Side-chain requirements of a minibinder against a Streptomyces sigma factor domain protein

The target is an RNA polymerase sigma factor 70 region 4 type 2 domain-containing protein from Streptomyces, represented by this sequence: MNRRHRTRHRTRRRTGRRPEFGSYAAAAWPRLLRTAHLLTGDPAEADALARTALSDAYAHWRRIPGDDTDFYVRRLLVRRHLGRRLRRTGPGPKTPLARALATLPARQRVVLVLRLGEELGRLETAEMLGWSVGAVKWHERRGLKALGAA

The starting design is a minibinder of 63 residues: MTEEELYEKYSKFYEENKDSNDPAYLLKAAIAVLFPESVAGRAFRKAAEEIPQLRALYEKLSA

Structure prediction before any mutation:
Amino acid sequence: MNRRHRTRHRTRRRTGRRPEFGSYAAAAWPRLLRTAHLLTGDPAEADALARTALSDAYAHWRRIPGDDTDFYVRRLLVRRHLGRRLRRTGPGPKTPLARALATLPARQRVVLVLRLGEELGRLETAEMLGWSVGAVKWHERRGLKALGAA
Amino acid sequence: MTEEELYEKYSKFYEENKDSNDPAYLLKAAIAVLFPESVAGRAFRKAAEEIPQLRALYEKLSA
């Protein structure tokens, strides 16, 4: 990789101080559930997604970089969401926000949730998704255009 | 950034955008309303107590 993770991910592991899983999970739960809620638009699906992401993280806990723990778990959650084909739950979205986000293609919704809900920079968002910065910008612009037209 | 600094940043953001129809701003405001215990949510609720335009937006987004 010619860019070689310009964020210097490997040097971020120098402490080796991975939090205990239970402590991490308790601290991260509200944030993970929030992200899952924004992505799924349904409280039950959000709970299931967040629990699945933590279960995946637990299974690989010893392999997750200590200083990148939260980033990795968020990536698992987002990738799990994108890999799932959510069934239509009917008009289920309970809030105006959930209804609006449900109108977007999955990639646009994910970009807006990470960029505006989690306030990740475009570079961080691209790194999390494995996309180019240009792709992140494109999906963000189209998602915002679609929401503004509604 | 400390929570106090982040809170002040959100407070200024909401005041500066109180009359905006920008979709990015409105999405951030809606997220803040949905999660009232977050730093952004607490800042929005406080701003809405003091600024009529934000109170009206809060009510609209809470419906």
């Amino acid at each position: 990789m010619n860019r070689r993770h310009r964020t210097r991910h490997r040097t971020r592991r120098r402490t080796g101080r991975r939090p205990e899983f239970g402590s991490y999970a308790a601290a991260a739960w509200p944030r993970l559930l929030r992200t899952a809620h924004l992505l799924t638009g349904d409280p039950a699906e959000a709970d299931a997604l967040a629990r699945t992401a933590l279960s995946d993280a637990y299974a690989h806990w010893r392999r997750i970089p200590g200083d990148d723990t939260d980033f990795y778990v968020r990536r698992l959650l987002v990738r799990r969401h994108l890999g799932r084909r959510l069934r239509r739950t009917g008009p289920g979205p309970k809030t105006p926000l959930a209804r609006a986000l449900a109108t977007l293609p999955a990639r646009q919704r994910v970009v807006l949730v990470l960029r505006l809900g989690e306030e990740l920079g475009r570079l961080e968002t691209a790194e999390m998704l494995g996309w180019s910065v240009g792709a992140v910008k494109w999906h963000e612009r189209r998602g915002l255009k679609a929401l503004g037209a509604a | 950034m400390t929570e106090e600094e982040l809170y002040e940043k959100y407070s200024k953001f909401y005041e500066e955008n109180k009359d905006s129809n920008d979709p990015a701003y409105l999405l951030k405001a809606a997220i803040a309303v949905l999660f009232p215990e977050s730093v952004a949510g607490r800042a929005f609720r406080k701003a809405a107590e003091e600024i009529p335009q934000l109170r009206a937006l809060y009510e609209k987004l809470s419906a």

The site is largely helical and rich in leucine. Target residues Leu38, Leu97, Leu112, Leu116 and Leu144 supply a hydrophobic surface, accompanied by Gly148 and the polar side chains of Arg34, His37 and Glu119. The starting binder meets it mainly with helix 2, through Pro23, Ala24, Leu27, Lys28, Ala30 and Ile31. Its Phe35 joins in from the following loop, and Tyr10 of helix 1 hydrogen-bonds to the target's Glu119.

All structures and binding outcomes here are computed predictions, and none is an experimental measurement. Each round makes a mutation in the parent sequence, meaning the best design up to that point, and compares the variant with it.

1. Variant I31V shows a loss of predicted affinity. In the parent sequence, Ile31 of helix 2 rests against the target's Leu38, whereas the valine variant cannot be placed on the target with confidence. Valine keeps the branched, hydrophobic character of isoleucine but is one carbon smaller, which suggests that the extra reach is needed to meet the leucine. Ile31 is retained.

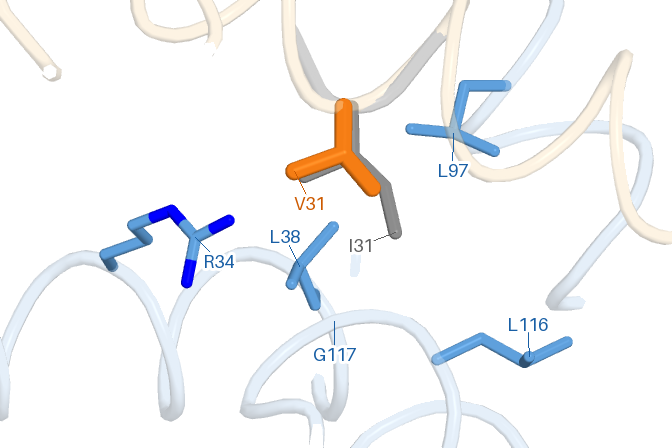
I31V laid onto the parent's pose, with the old side chain in gray, the new one in orange, and target residues Arg34, Leu38, Leu97, Leu116 and Gly117 in blue. Dashes in these pictures mark polar contacts in a single prediction; only those that persist from model to model count as bonds in the text.

2. The L27W mutation seems to hurt predicted binding. Leu27, also on helix 2, lies against target residues Leu112 and Leu116, and no reliable complex emerges once tryptophan replaces it. Both side chains are hydrophobic, so the likely difficulty is shape: a broad, rigid indole may not fit where a leucine nestles among other leucines. The parent sequence is unchanged.

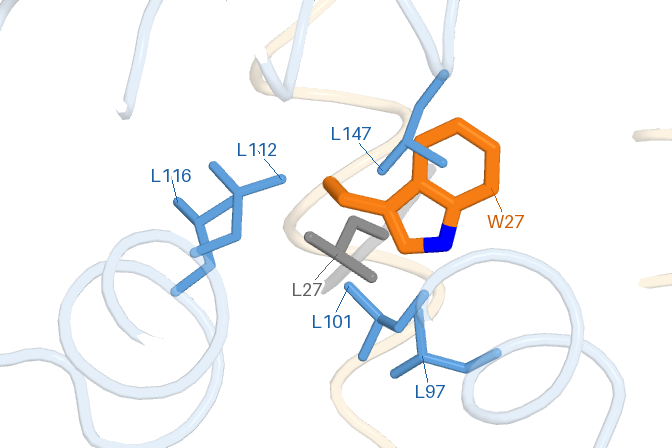
L27W with target residues Leu97, Leu101, Leu112, Leu116 and Leu147.

3. With F35D, computed binding comes out weaker than for the parent sequence. The binder's loop residue Phe35 contacts Arg34, His37 and Leu38 of the target, while the placement of the aspartate variant is uncertain. A carboxylate could in principle pair with the arginine, but that possibility apparently does not make up for losing a large nonpolar ring. Phe35 stays.

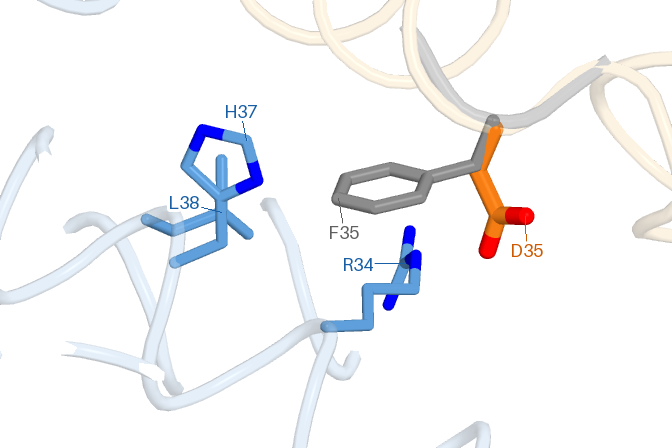
F35D superimposed on the parent's pose, beside target residues Arg34, His37 and Leu38.

4. Following A24I, the binder is expected to hold the target less tightly. Ala24 of helix 2 sets its methyl group against the target's Leu116 and Leu144, and the isoleucine variant has no dependable binding geometry. The helix probably approaches these leucines too closely to admit a larger, branched side chain, even a hydrophobic one. The mutation is dropped.

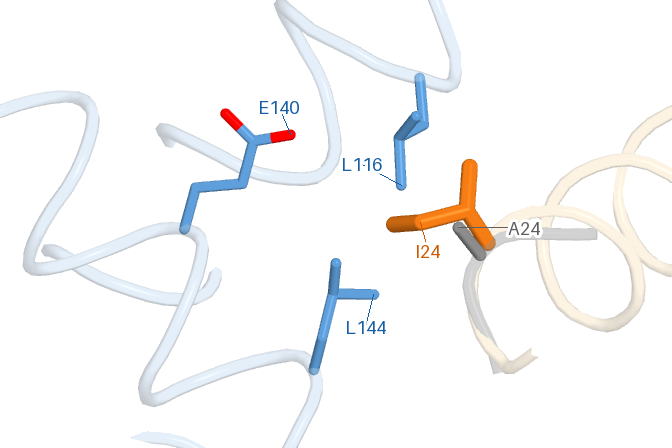
A24I laid onto the parent's pose, with target residues Leu116, Glu140 and Leu144.

5. The net result of L61F is improved predicted binding. Position 61 lies on binder helix 4 and only grazes the target's Pro96, whether it holds leucine or phenylalanine. The contacts therefore do not explain the gain. The larger ring might improve packing within the binder, but this is conjecture. The variant becomes the parent sequence.

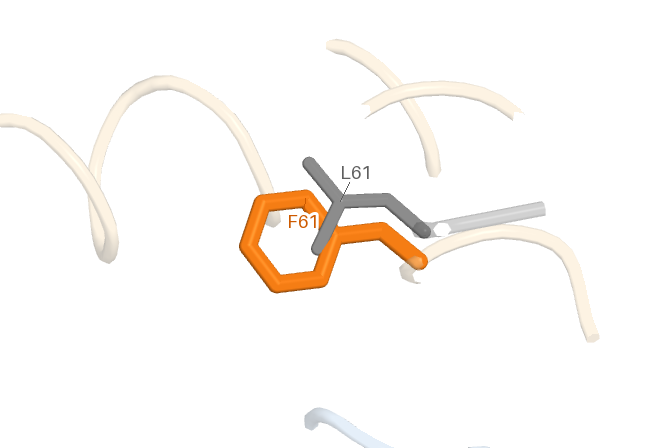
L61F, with no target residue near enough to be drawn.

6. Variant A30L shows a large loss of predicted affinity. Ala30 of helix 2 touches the target's Leu97, and with leucine in its place the complex is no longer modelled with confidence. Two leucines often pack well together, but only if their backbones leave room, and here the gap may accommodate little more than a methyl group. Ala30 is kept.

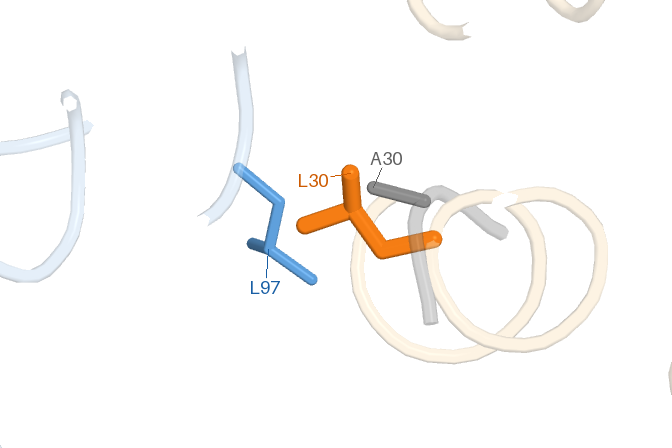
A30L overlaid on the parent's pose, next to target residue Leu97.

7. The A30F mutation appears to hurt modelled binding severely. The same contact between binder Ala30 and target Leu97 gives way to an unresolved docking arrangement. A flat aromatic ring fares poorly just as a branched aliphatic chain does, which points to bulk as the shared problem. The parent sequence still carries L61F alone.

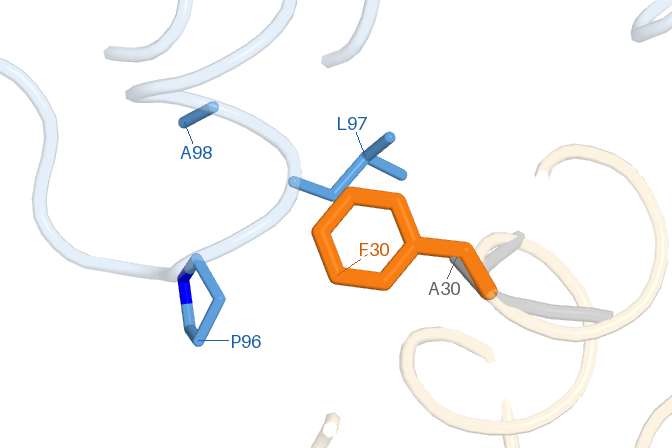
A30F laid onto the parent's pose, with target residues Pro96, Leu97 and Ala98.

8. With A24T, predicted binding comes out far weaker than for the parent sequence. The binder's Ala24 fits against target Leu116 and Leu144, but the threonine variant yields no trustworthy structure of the complex. Like the isoleucine of round 4, threonine branches at the beta carbon, so crowding near the backbone could account for both losses. A hydroxyl among leucines may add a further cost. Ala24 remains.

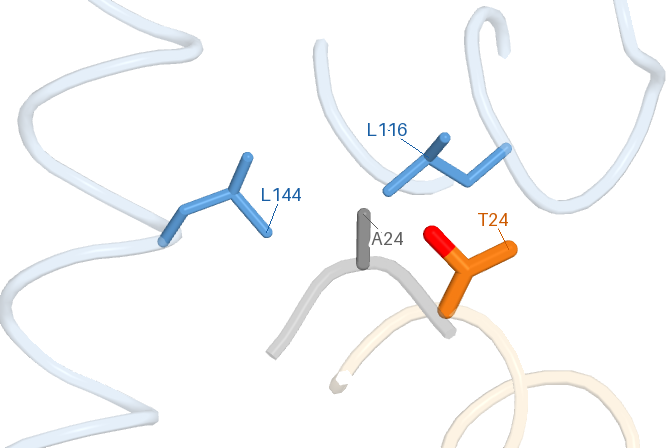
A24T superimposed on the parent's pose, with target residues Leu116 and Leu144.

9. Following L34Q, the binder is predicted to hold the target much more tightly. Leu34, at the end of helix 2, leans on the target's Leu97. Glutamine preserves that contact and adds a hydrogen bond to Thr95 in a target loop, while binder Leu27 gains a contact with target Leu147. Glutamine plausibly suits this spot because its methylene groups can lie against a leucine while its amide reaches a polar partner. The parent sequence is now L34Q/L61F.

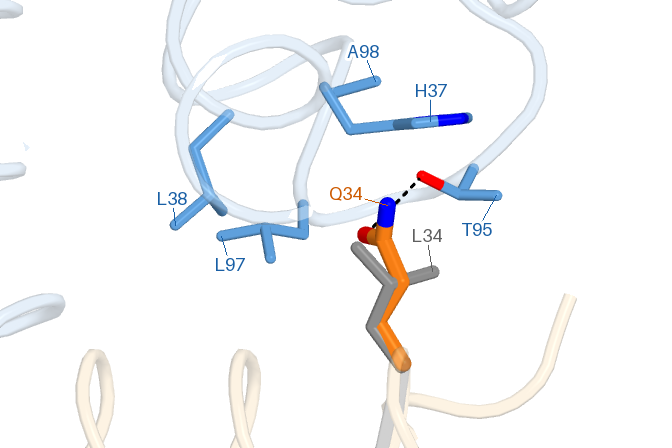
L34Q with target residues His37, Leu38, Thr95, Leu97 and Ala98.

10. On balance, Y25F leaves predicted binding essentially unaffected. Although position 25 belongs to helix 2, neither ring makes a persistent contact with the target, so the tyrosine hydroxyl seems to matter little. A salt bridge between binder Lys9 and target Glu119 disappears without evident cost, suggesting that it contributes little. The mutation is not carried forward.

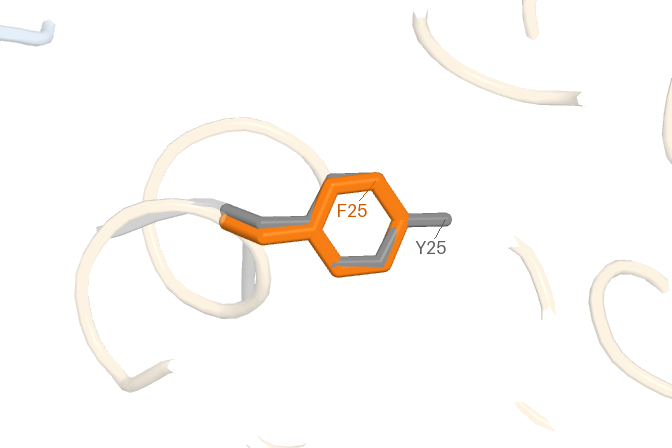
Y25F, with no target residue close enough to appear.

11. Variant F35G shows a steep loss of predicted affinity. Glycine removes the side chain with which the binder's loop covers target Arg34, His37 and Leu38, and no convincing bound arrangement remains. It may also make the loop more flexible. Taken with the aspartate of round 3, however, the simplest reading is that this patch needs the packing that the ring provides. Phe35 is retained.

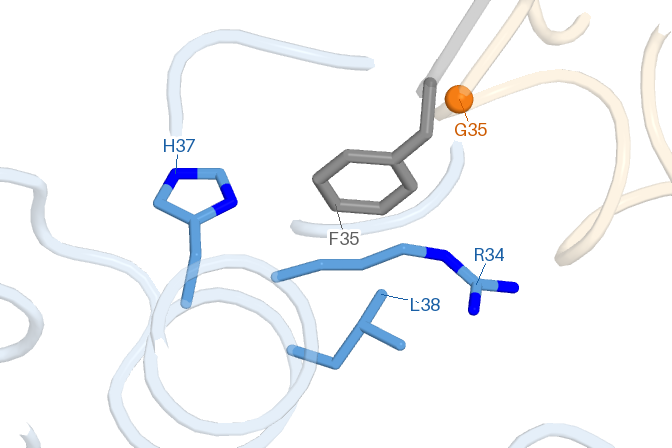
F35G with target residues Arg34, His37 and Leu38.

12. The P23V mutation seems to do considerable harm to computed binding. Pro23, in the first part of helix 2, sits against target Leu144 and Gly148, whereas the valine variant has no well-defined position on the target. Glycine leaves the target's backbone exposed, and the compact proline ring may fit that shallow surface especially well. Proline can also favor the start of a helix, and the result does not distinguish these explanations. Pro23 stays.

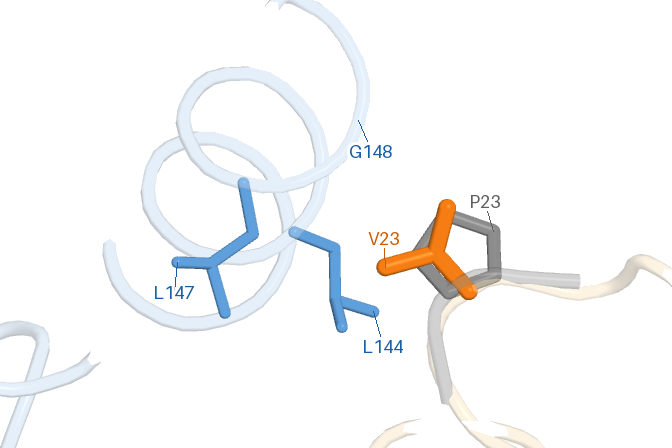
P23V with target residues Leu144, Leu147 and Gly148.

13. With S38T, modelled binding comes out stronger than for the parent sequence. Ser38, in the loop after helix 2, only brushes the target's Arg34, while threonine packs against it. The added methyl group probably offers more surface to the long arginine side chain without giving up the hydroxyl. The contact between binder Leu27 and target Leu147 is lost, so it appears dispensable. The parent sequence becomes L34Q/S38T/L61F.

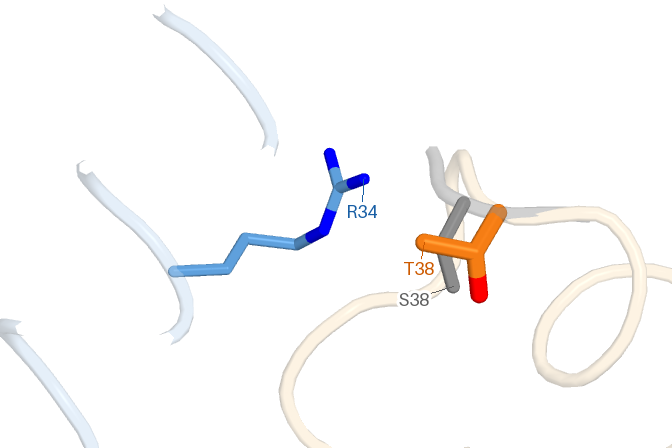
S38T beside target residue Arg34.

14. Following A30K, the binder is expected to hold the target far less tightly. Lysine still contacts the target's Leu97, as alanine does, but the hydrogen bond from binder Gln34 to target Thr95 is lost. The longer side chain may displace this end of helix 2 from the target, in keeping with the size limit suggested by leucine and phenylalanine. Its charge may also be unwelcome beside a leucine. Ala30 is kept.

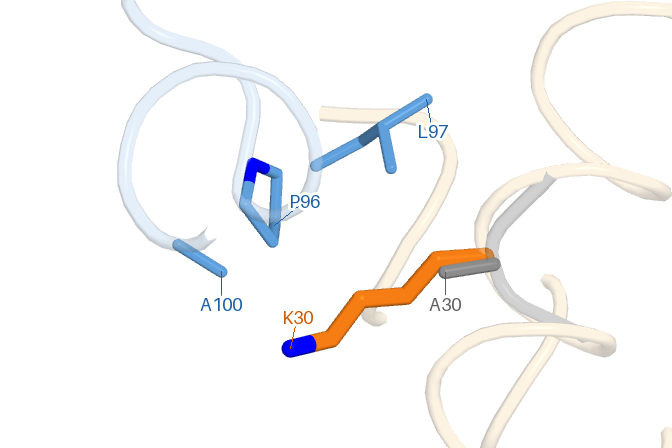
A30K with target residues Pro96, Leu97 and Ala100.

15. The net result of Y25F, now made in a parent sequence that includes S38T, is about the same predicted binding. Once again, neither tyrosine nor phenylalanine at this helix 2 position engages the target steadily. Agreement across two backgrounds supports the view that the hydroxyl is unimportant, although it says nothing about removing the ring. Tyr25 remains.

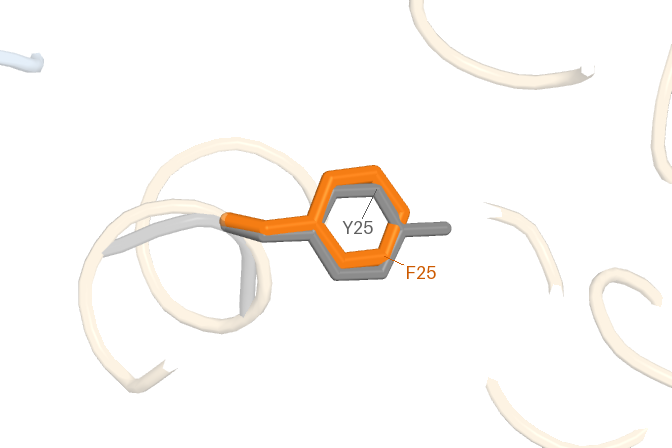
Y25F in close-up, with no target residue within drawing distance.

16. Variant K28W shows a large loss of predicted affinity. Lys28 of helix 2 lies against the target's Leu116, presumably through its aliphatic stem. Tryptophan instead contacts target Glu119 and hydrogen-bonds to it, while binder Tyr10 loses its packing against that glutamate. The indole thus seems to abandon one useful contact and intrude on another, and its new hydrogen bond does not compensate. The parent sequence is unchanged.

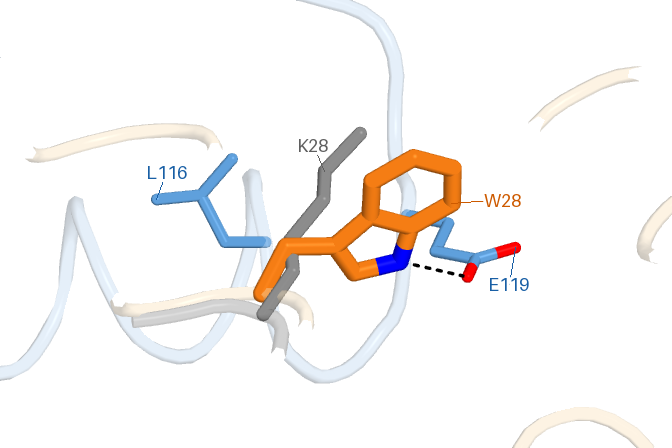
K28W with target residues Leu116 and Glu119.

The best design overall is L34Q/S38T/L61F, which has a confidently modelled interface and is predicted to bind far better than the starting design. Its sequence is: MTEEELYEKYSKFYEENKDSNDPAYLLKAAIAVQFPETVAGRAFRKAAEEIPQLRALYEKFSA

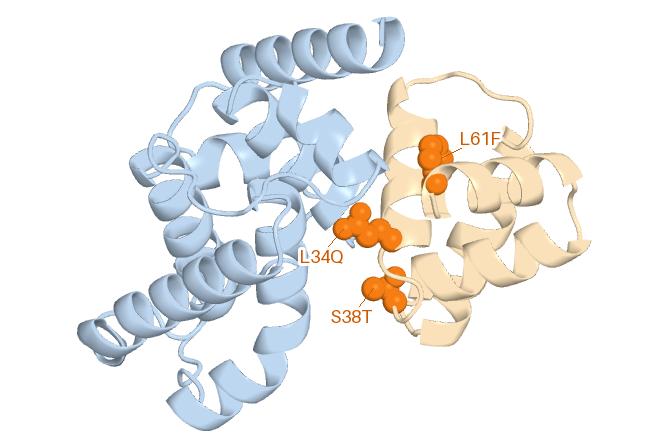
The whole final complex, with the target in pale blue, the binder in pale orange, and the side chains of L34Q/S38T/L61F as orange spheres.

The predictions favor a binder that lays one closely fitted helix across the target's leucines, with each side chain matched to the space available. Binder positions 24 and 30 do best with alanine, the first against target Leu116 and Leu144 and the second against Leu97. Proline is preferred to valine at position 23, facing target Leu144 and Gly148. Medium-sized aliphatic residues fill the middle of the interface, with binder Leu27 on target Leu112 and Leu116, and binder Ile31 on target Leu38 and Leu97. The binder's slender Lys28 also covers Leu116, and its aromatic Phe35 extends the packing to target Arg34 and Leu38.

Around this core, the predictions favor side chains that combine packing with polarity. Binder Gln34 touches target Leu97 while hydrogen-bonding to Thr95, and binder Thr38 rests on target Arg34. The final model also pairs binder Tyr10 with target Glu119 and places a salt bridge between binder Glu37 and target Arg34, although no mutation tests either binder residue. Phenylalanine is favored at position 61 for reasons the contacts leave open, and position 25 accepts tyrosine or phenylalanine. The changes to avoid are enlarging either interface alanine, putting tryptophan at position 27 or 28, shortening Ile31, and giving up the ring of Pro23 or Phe35.